Researcher: The target is a DUF6894 domain-containing protein from Sphingomonadales. Its site combines a strand with neighbouring helices.

Target sequence: MARYNIELRTESRVSETLQVEKADLTELRIEVARFVGDLLKDHANQIWIDEDWRVDVTDQTGLILYVMQITATNSAATAPLRR

Starting minibinder, 67 residues: SGWIFSITFYFFDDDGNYKSVTFSADSNSDNIEEIFIEELKKIDEDYKEFIKILYEAFKDAVEELKS

How do they meet?

Modeller: The binder's first strand pairs with the target's from Val67 to Thr73, while its second helix lies against the target's helices. All structures and binding effects here are predicted; no binder was made or tested. Each variant alters the best binder so far, the template.

Researcher: What about Phe9 to Tyr, Phe12 to Tyr and Tyr47 to Arg?

Modeller: Phe9 touches target Tyr66 and Met68, Tyr47 touches target Arg29, and Phe12 has no regular partner. The variant ranks far worse. No reliable pose emerges; a buried hydroxyl or repulsion between arginines could be responsible.

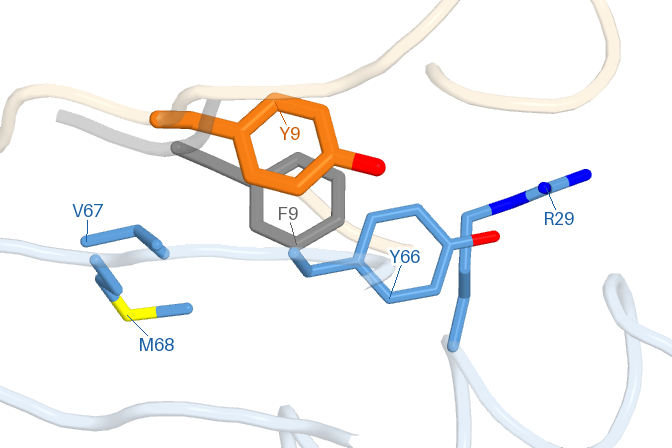
Phe9 to Tyr, old side chain gray and new orange, with target Arg29, Tyr66 and Met68 in blue. Here and below, any dashes link polar atoms that lie close in one sampled model; the text follows the consensus of the predictions, so the two can differ.

Researcher: And Phe50 to Tyr?

Modeller: Phe50 rests against target Arg29, Ala33 and Met68. This swap scores far below the template. Tyrosine loses Met68, suggesting that its hydroxyl suits this largely nonpolar spot poorly.

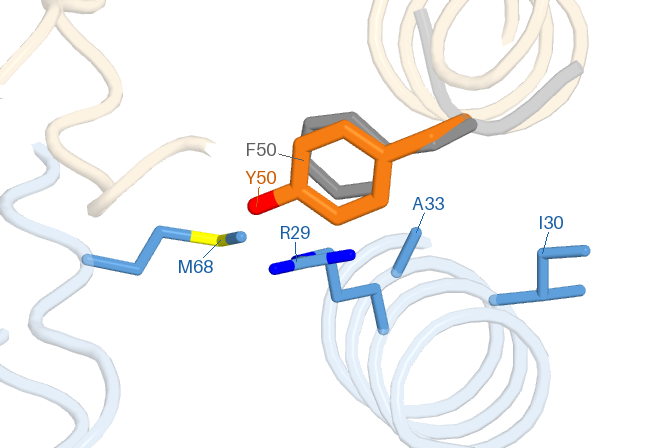
Phe50 to Tyr, with target Arg29, Ala33 and Met68.

Researcher: Phe5 to Val, Ile7 to Gly and Glu49 to Met?

Modeller: Phe5 and Ile7 together cover target Leu40, Met68, Ile70 and Ala72; Glu49 meets target Ile30. The swaps are expected to reduce affinity greatly. The binder's placement becomes uncertain, probably because its strand sheds hydrophobic bulk and gains flexibility.

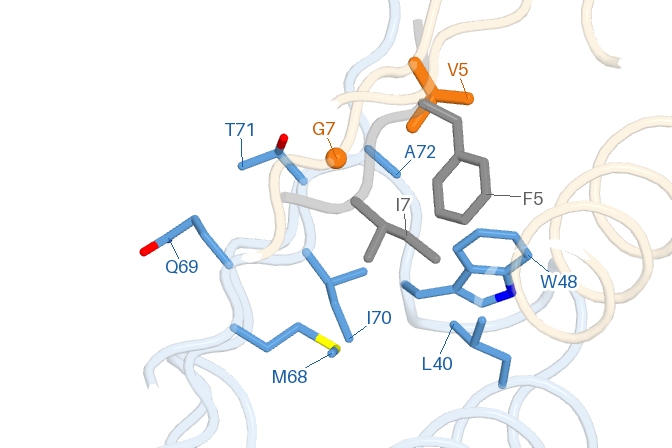
Phe5 to Val and Ile7 to Gly laid onto the earlier pose, with target Leu40, Met68 and Ile70.

Researcher: How about Thr8 to Ser, Phe12 to Gly and Tyr47 to Arg?

Modeller: Thr8 pairs with target Gln69 through the backbone, Phe12 lacks a steady contact, and Tyr47 leans on target Arg29. This ranks far worse. Ser8 keeps the pairing and Gly12 grazes target Leu65, but Arg47 sits near Arg29 and probably repels it.

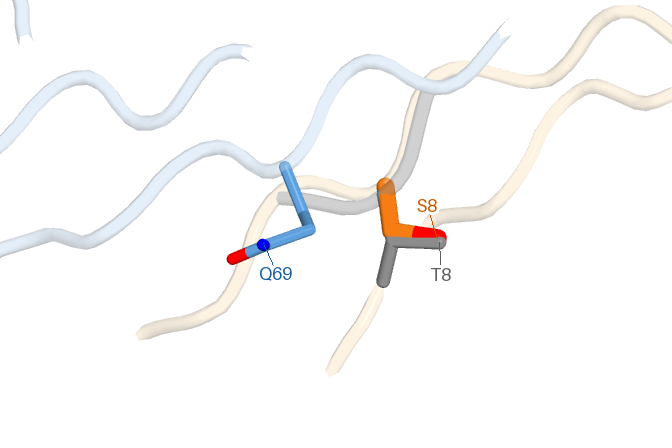
Thr8 to Ser, with target Gln69.

Researcher: Ala57 to Gly?

Modeller: Ala57 only brushes target Gly37 and Leu40. The variant scores below the template. Glycine brushes them too, but the pose moves and the strand pairing slips by two residues, perhaps because the binder's helix loosens.

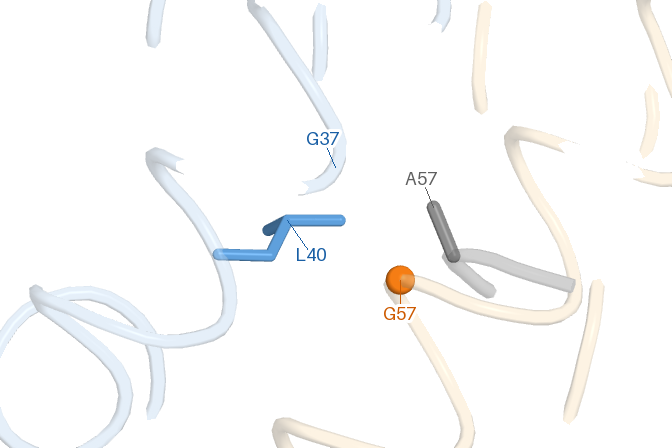
Ala57 to Gly, with target Gly37 and Leu40.

Researcher: What of Ser6 to Asn, Ile7 to Leu and Ile53 to Trp?

Modeller: Ser6 hydrogen-bonds to target Thr71, Ile7 contacts target Met68 and Ile70, and Ile53 meets target Ile30 and Ala33. The combination ranks worse. Those partners remain, but Asn6 keeps only the backbone bond, and binder Phe50 leaves Met68, possibly displaced by the bulky tryptophan.

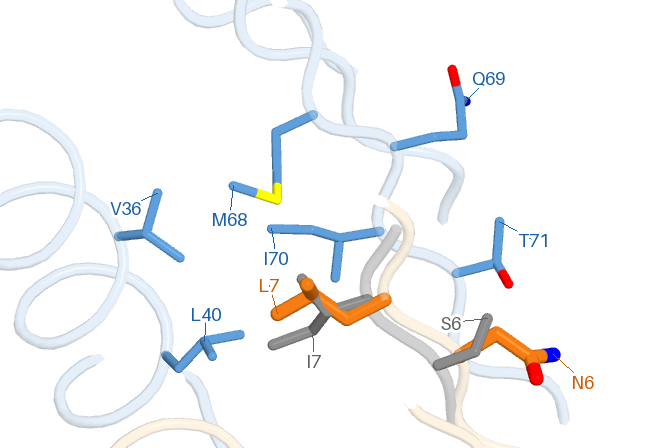
Ile7 to Leu and Ser6 to Asn, with target Met68, Ile70 and Thr71.

Researcher: And Gly2 to Asn?

Modeller: This loop glycine pairs with the backbone of target Ser75. The swap is expected to enhance affinity, and the variant becomes the template. Asn2 adds another hydrogen bond from its backbone to Ser75. It may steady the strand's start, although some nearby contacts disappear.

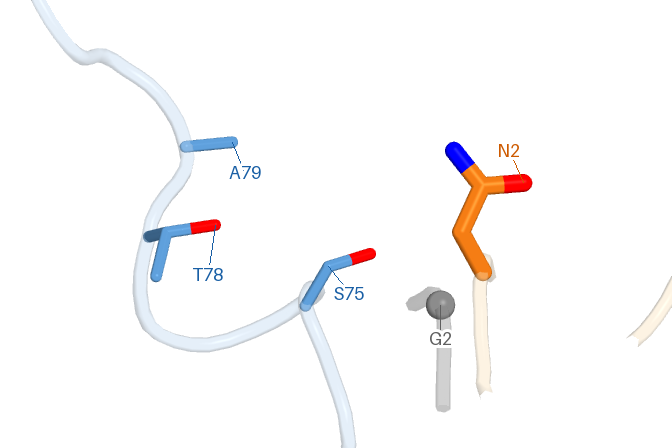
Gly2 to Asn, with target Ser75, Thr78 and Ala79.

Researcher: Phe5 to Leu?

Modeller: Here Phe5 lies against target Leu40 and Ile70. Leucine ranks worse. It only skims target Trp48 and Ile70 through Ala72, so it seems too small for the space.

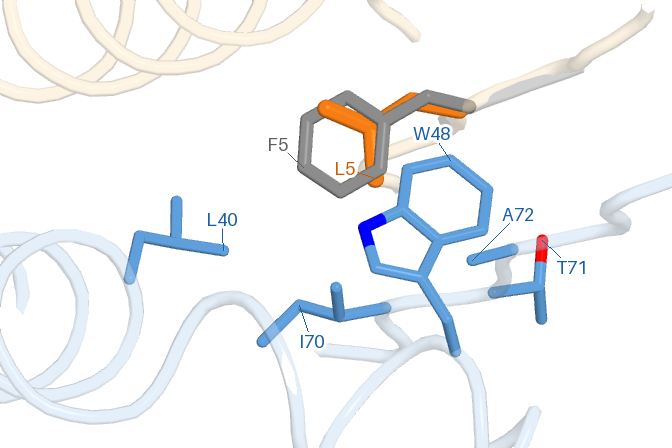
Phe5 to Leu, with target Leu40, Trp48 and Ile70.

Researcher: What happens with Asn2 to Leu, Ile7 to Thr and Phe12 to Ile?

Modeller: Asn2 bonds twice to target Ser75, Ile7 touches target Met68 and Ile70, and Phe12 has no lasting contact. The result scores far below the template. Ile12 gains a backbone bond to target Leu65, but Leu2 trades one bond for packing and Thr7 loses Met68. Polar threonine may suit that greasy patch badly.

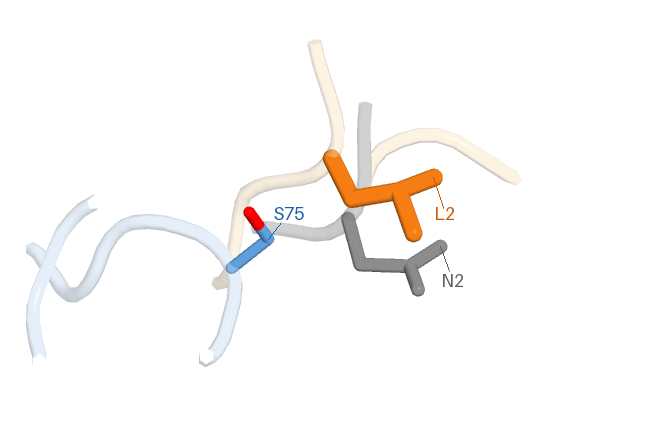
Asn2 to Leu, with target Ser75.

Researcher: Leu54 to Gln?

Modeller: Leu54 reaches from the second helix to target Met68. Alone, this swap is expected to reduce affinity sharply. There is no dependable pose to inspect, though burying a polar amide is plausibly costly in this setting.

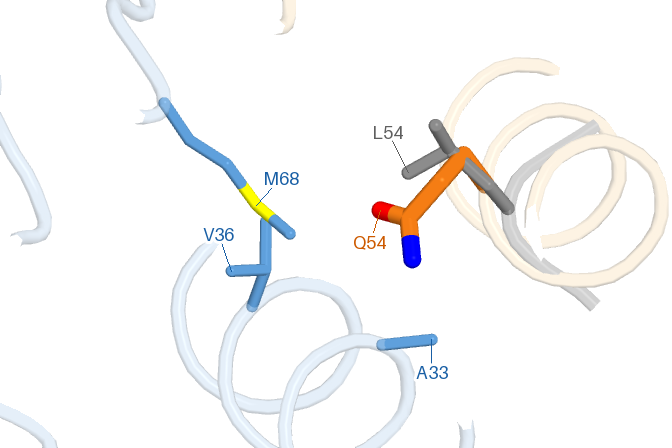
Leu54 to Gln, with target Ala33, Val36 and Met68.

Researcher: And Tyr18 to His, Glu49 to Asp and Phe50 to Met?

Modeller: Tyr18, on the second strand, has no steady partner. Glu49 touches target Ile30, and Phe50 target Arg29, Ala33 and Met68. The variant ranks far worse. Asp49 hardly reaches Ile30, and Met50 exchanges Ala33 and Met68 for target Val32, suggesting that the ring fits better.

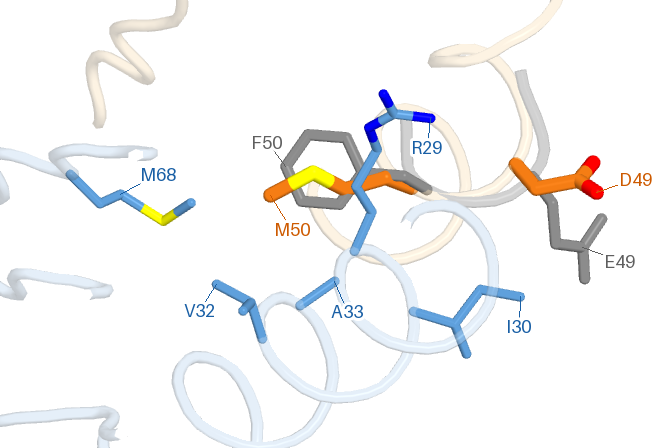
Phe50 to Met and Glu49 to Asp, with target Arg29, Ile30, Ala33 and Met68.

Researcher: Ser1 to Ala, Asn2 to Lys and Ile4 to Thr?

Modeller: Ser1 grazes target Asn74, Asn2 bonds to target Ser75, and Ile4 pairs with target Thr73. This scores below the template. Ala1 and Thr4 add hydrogen bonds to Ser75 and Thr73 respectively, while Lys2 drops one, so the contacts offer no clear explanation.

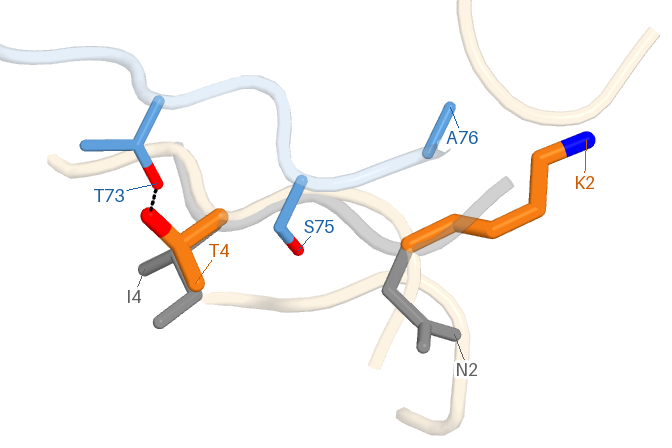
Asn2 to Lys and Ile4 to Thr, with target Thr73 and Ser75.

Researcher: How about Glu39 to Ala, Ala61 to Val and Leu65 to Ala?

Modeller: Glu39, in the first helix, makes no regular contact. Ala61 skims target Leu40, and binder Leu65 meets target Trp48. The variant ranks better and becomes the template. Val61 now presses on Leu40, Ala65 retains Trp48, and binder Ile53 gains target Arg34. Valine may fill a gap, but no swap can be credited individually.

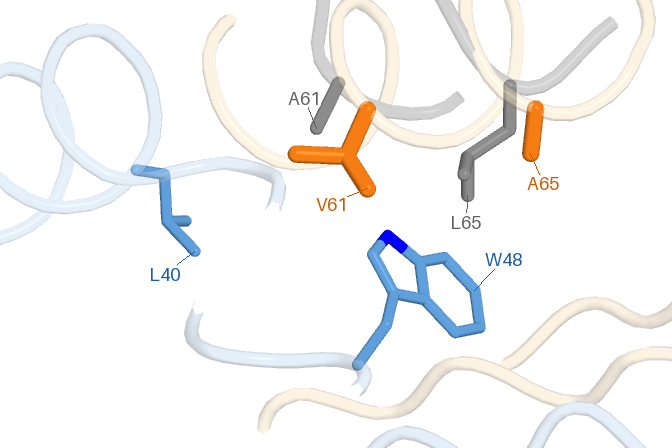
Leu65 to Ala and Ala61 to Val, with target Leu40 and Trp48.

Researcher: Ile4 to Leu?

Modeller: Ile4 pairs with target Thr73. The variant scores about level with the template, which stays. Leucine preserves that backbone bond, which probably depends little on side-chain branching.

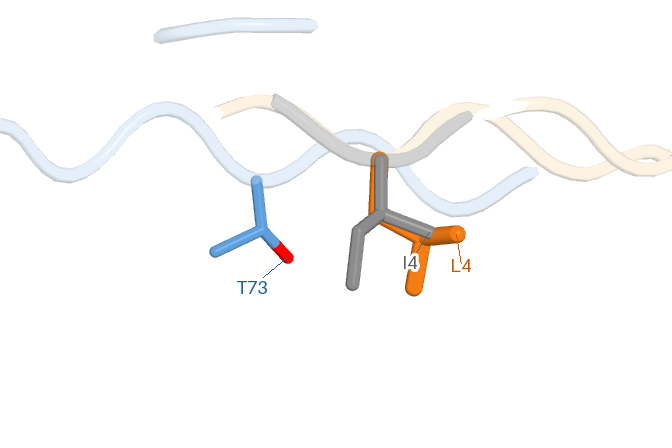
Ile4 to Leu, with target Thr73.

Researcher: What about Phe5 to Leu, Phe9 to Tyr and Glu49 to Asp?

Modeller: Phe5 now touches target Leu40, Trp48, Ile70 and Ala72; Phe9 meets target Tyr66 and Met68, and Glu49 target Ile30. Together the swaps are expected to reduce affinity greatly. Asp49 keeps its partner, but Leu5 loses Leu40 and Ile70, and Tyr9 loses Tyr66. Thinner packing along the strand is the likely cause.

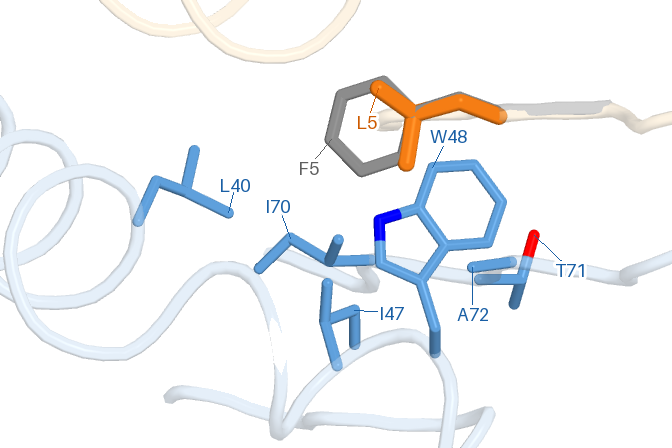
Phe5 to Leu, with target Leu40, Trp48, Ile70 and Ala72.

Researcher: Ser6 to Thr, Tyr10 to Asn and Tyr47 to Gln?

Modeller: Ser6 pairs with target Thr71, Tyr10 pairs with and covers target Val67, and Tyr47 touches target Arg29. This ranks worse. The strand bonds survive and Gln47 still meets Arg29, but Asn10 no longer covers Val67. Losing aromatic surface may outweigh a new salt bridge from binder Asp14 to Arg29.

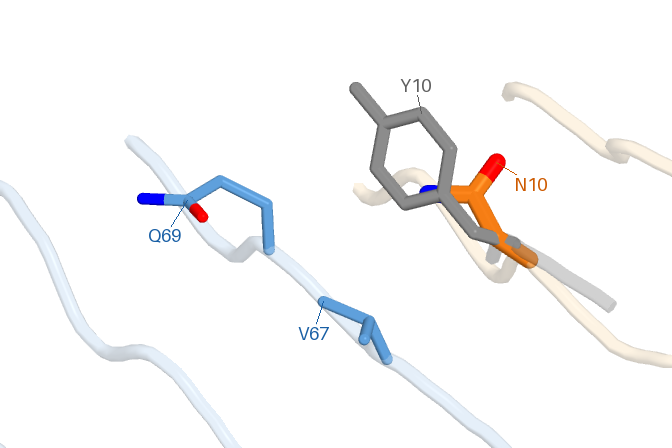
Tyr10 to Asn, with target Val67 and Gln69.

Researcher: And Asn2 to Pro, Leu54 to Gln and Val61 to Phe?

Modeller: The old residues contact target Ser75, Met68 and Leu40, respectively. The variant ranks about the same, so the template stands. Pro2 keeps one bond to Ser75, Gln54 touches target Val36 and Met68, and Phe61 spans target Leu40, Ala44, Ile47 and Trp48. That wider packing may offset the glutamine, which is so costly alone.

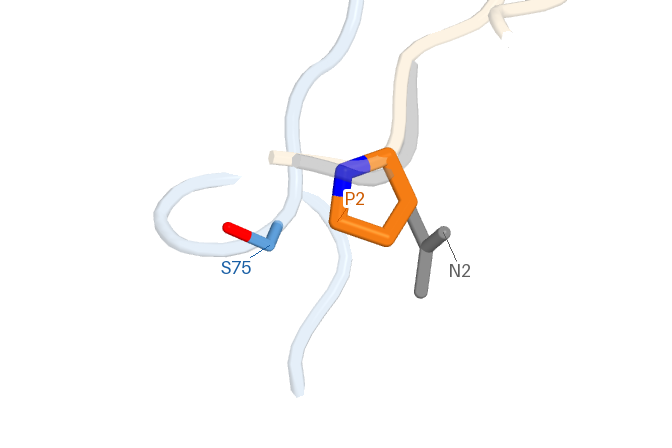
Asn2 to Pro, with target Ser75.

Researcher: Phe5 to His?

Modeller: Phe5 nestles among target Leu40, Trp48, Ile70 and Ala72. Histidine scores far below it. The new ring keeps Trp48 and hydrogen-bonds to target Asn74, while the strand pairing slips by two residues. It is probably too polar to anchor this pocket.

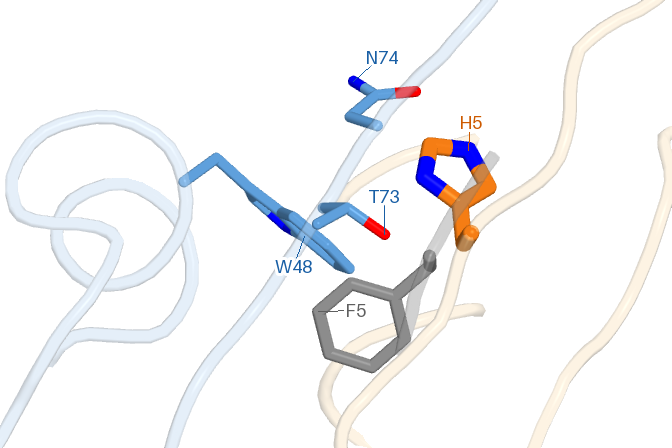
Phe5 to His, the old binder laid onto the new pose, with target Trp48, Thr73 and Asn74.

Researcher: Which design is best overall?

Modeller: The one carrying Gly2 to Asn, Glu39 to Ala, Ala61 to Val and Leu65 to Ala. It ranks far better than the start, and its interface is predicted with confidence.

Final sequence: SNWIFSITFYFFDDDGNYKSVTFSADSNSDNIEEIFIEALKKIDEDYKEFIKILYEAFKDVVEEAKS

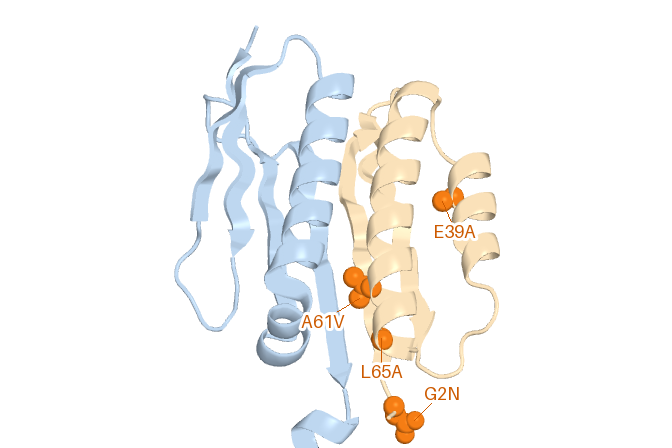
The final complex, target pale blue and binder pale orange, with changed side chains as orange spheres.

Researcher: What does this target want from a binder?

Modeller: The predictions favor a strand whose positions 4, 6, 8 and 10 pair with target Thr73, Thr71, Gln69 and Val67, preceded by Asn2 against target Ser75. They favor hydrophobic Phe5, Ile7 and Phe9 along it, facing target Tyr66, Met68 and Ile70, with the clearest evidence for Phe5. Position 4 accepts isoleucine or leucine.

On the binder's second helix, they favor Phe50 and Leu54 against target Met68, alanine over glycine at 57, and probably a nonpolar side chain larger than alanine at 61, against target Leu40. They disfavor smaller or more polar residues at 5, a hydroxyl on Phe50 and glutamine alone at 54. Judging only from combined swaps, they also disfavor tyrosine at 9 and a positive charge at 47, beside target Arg29.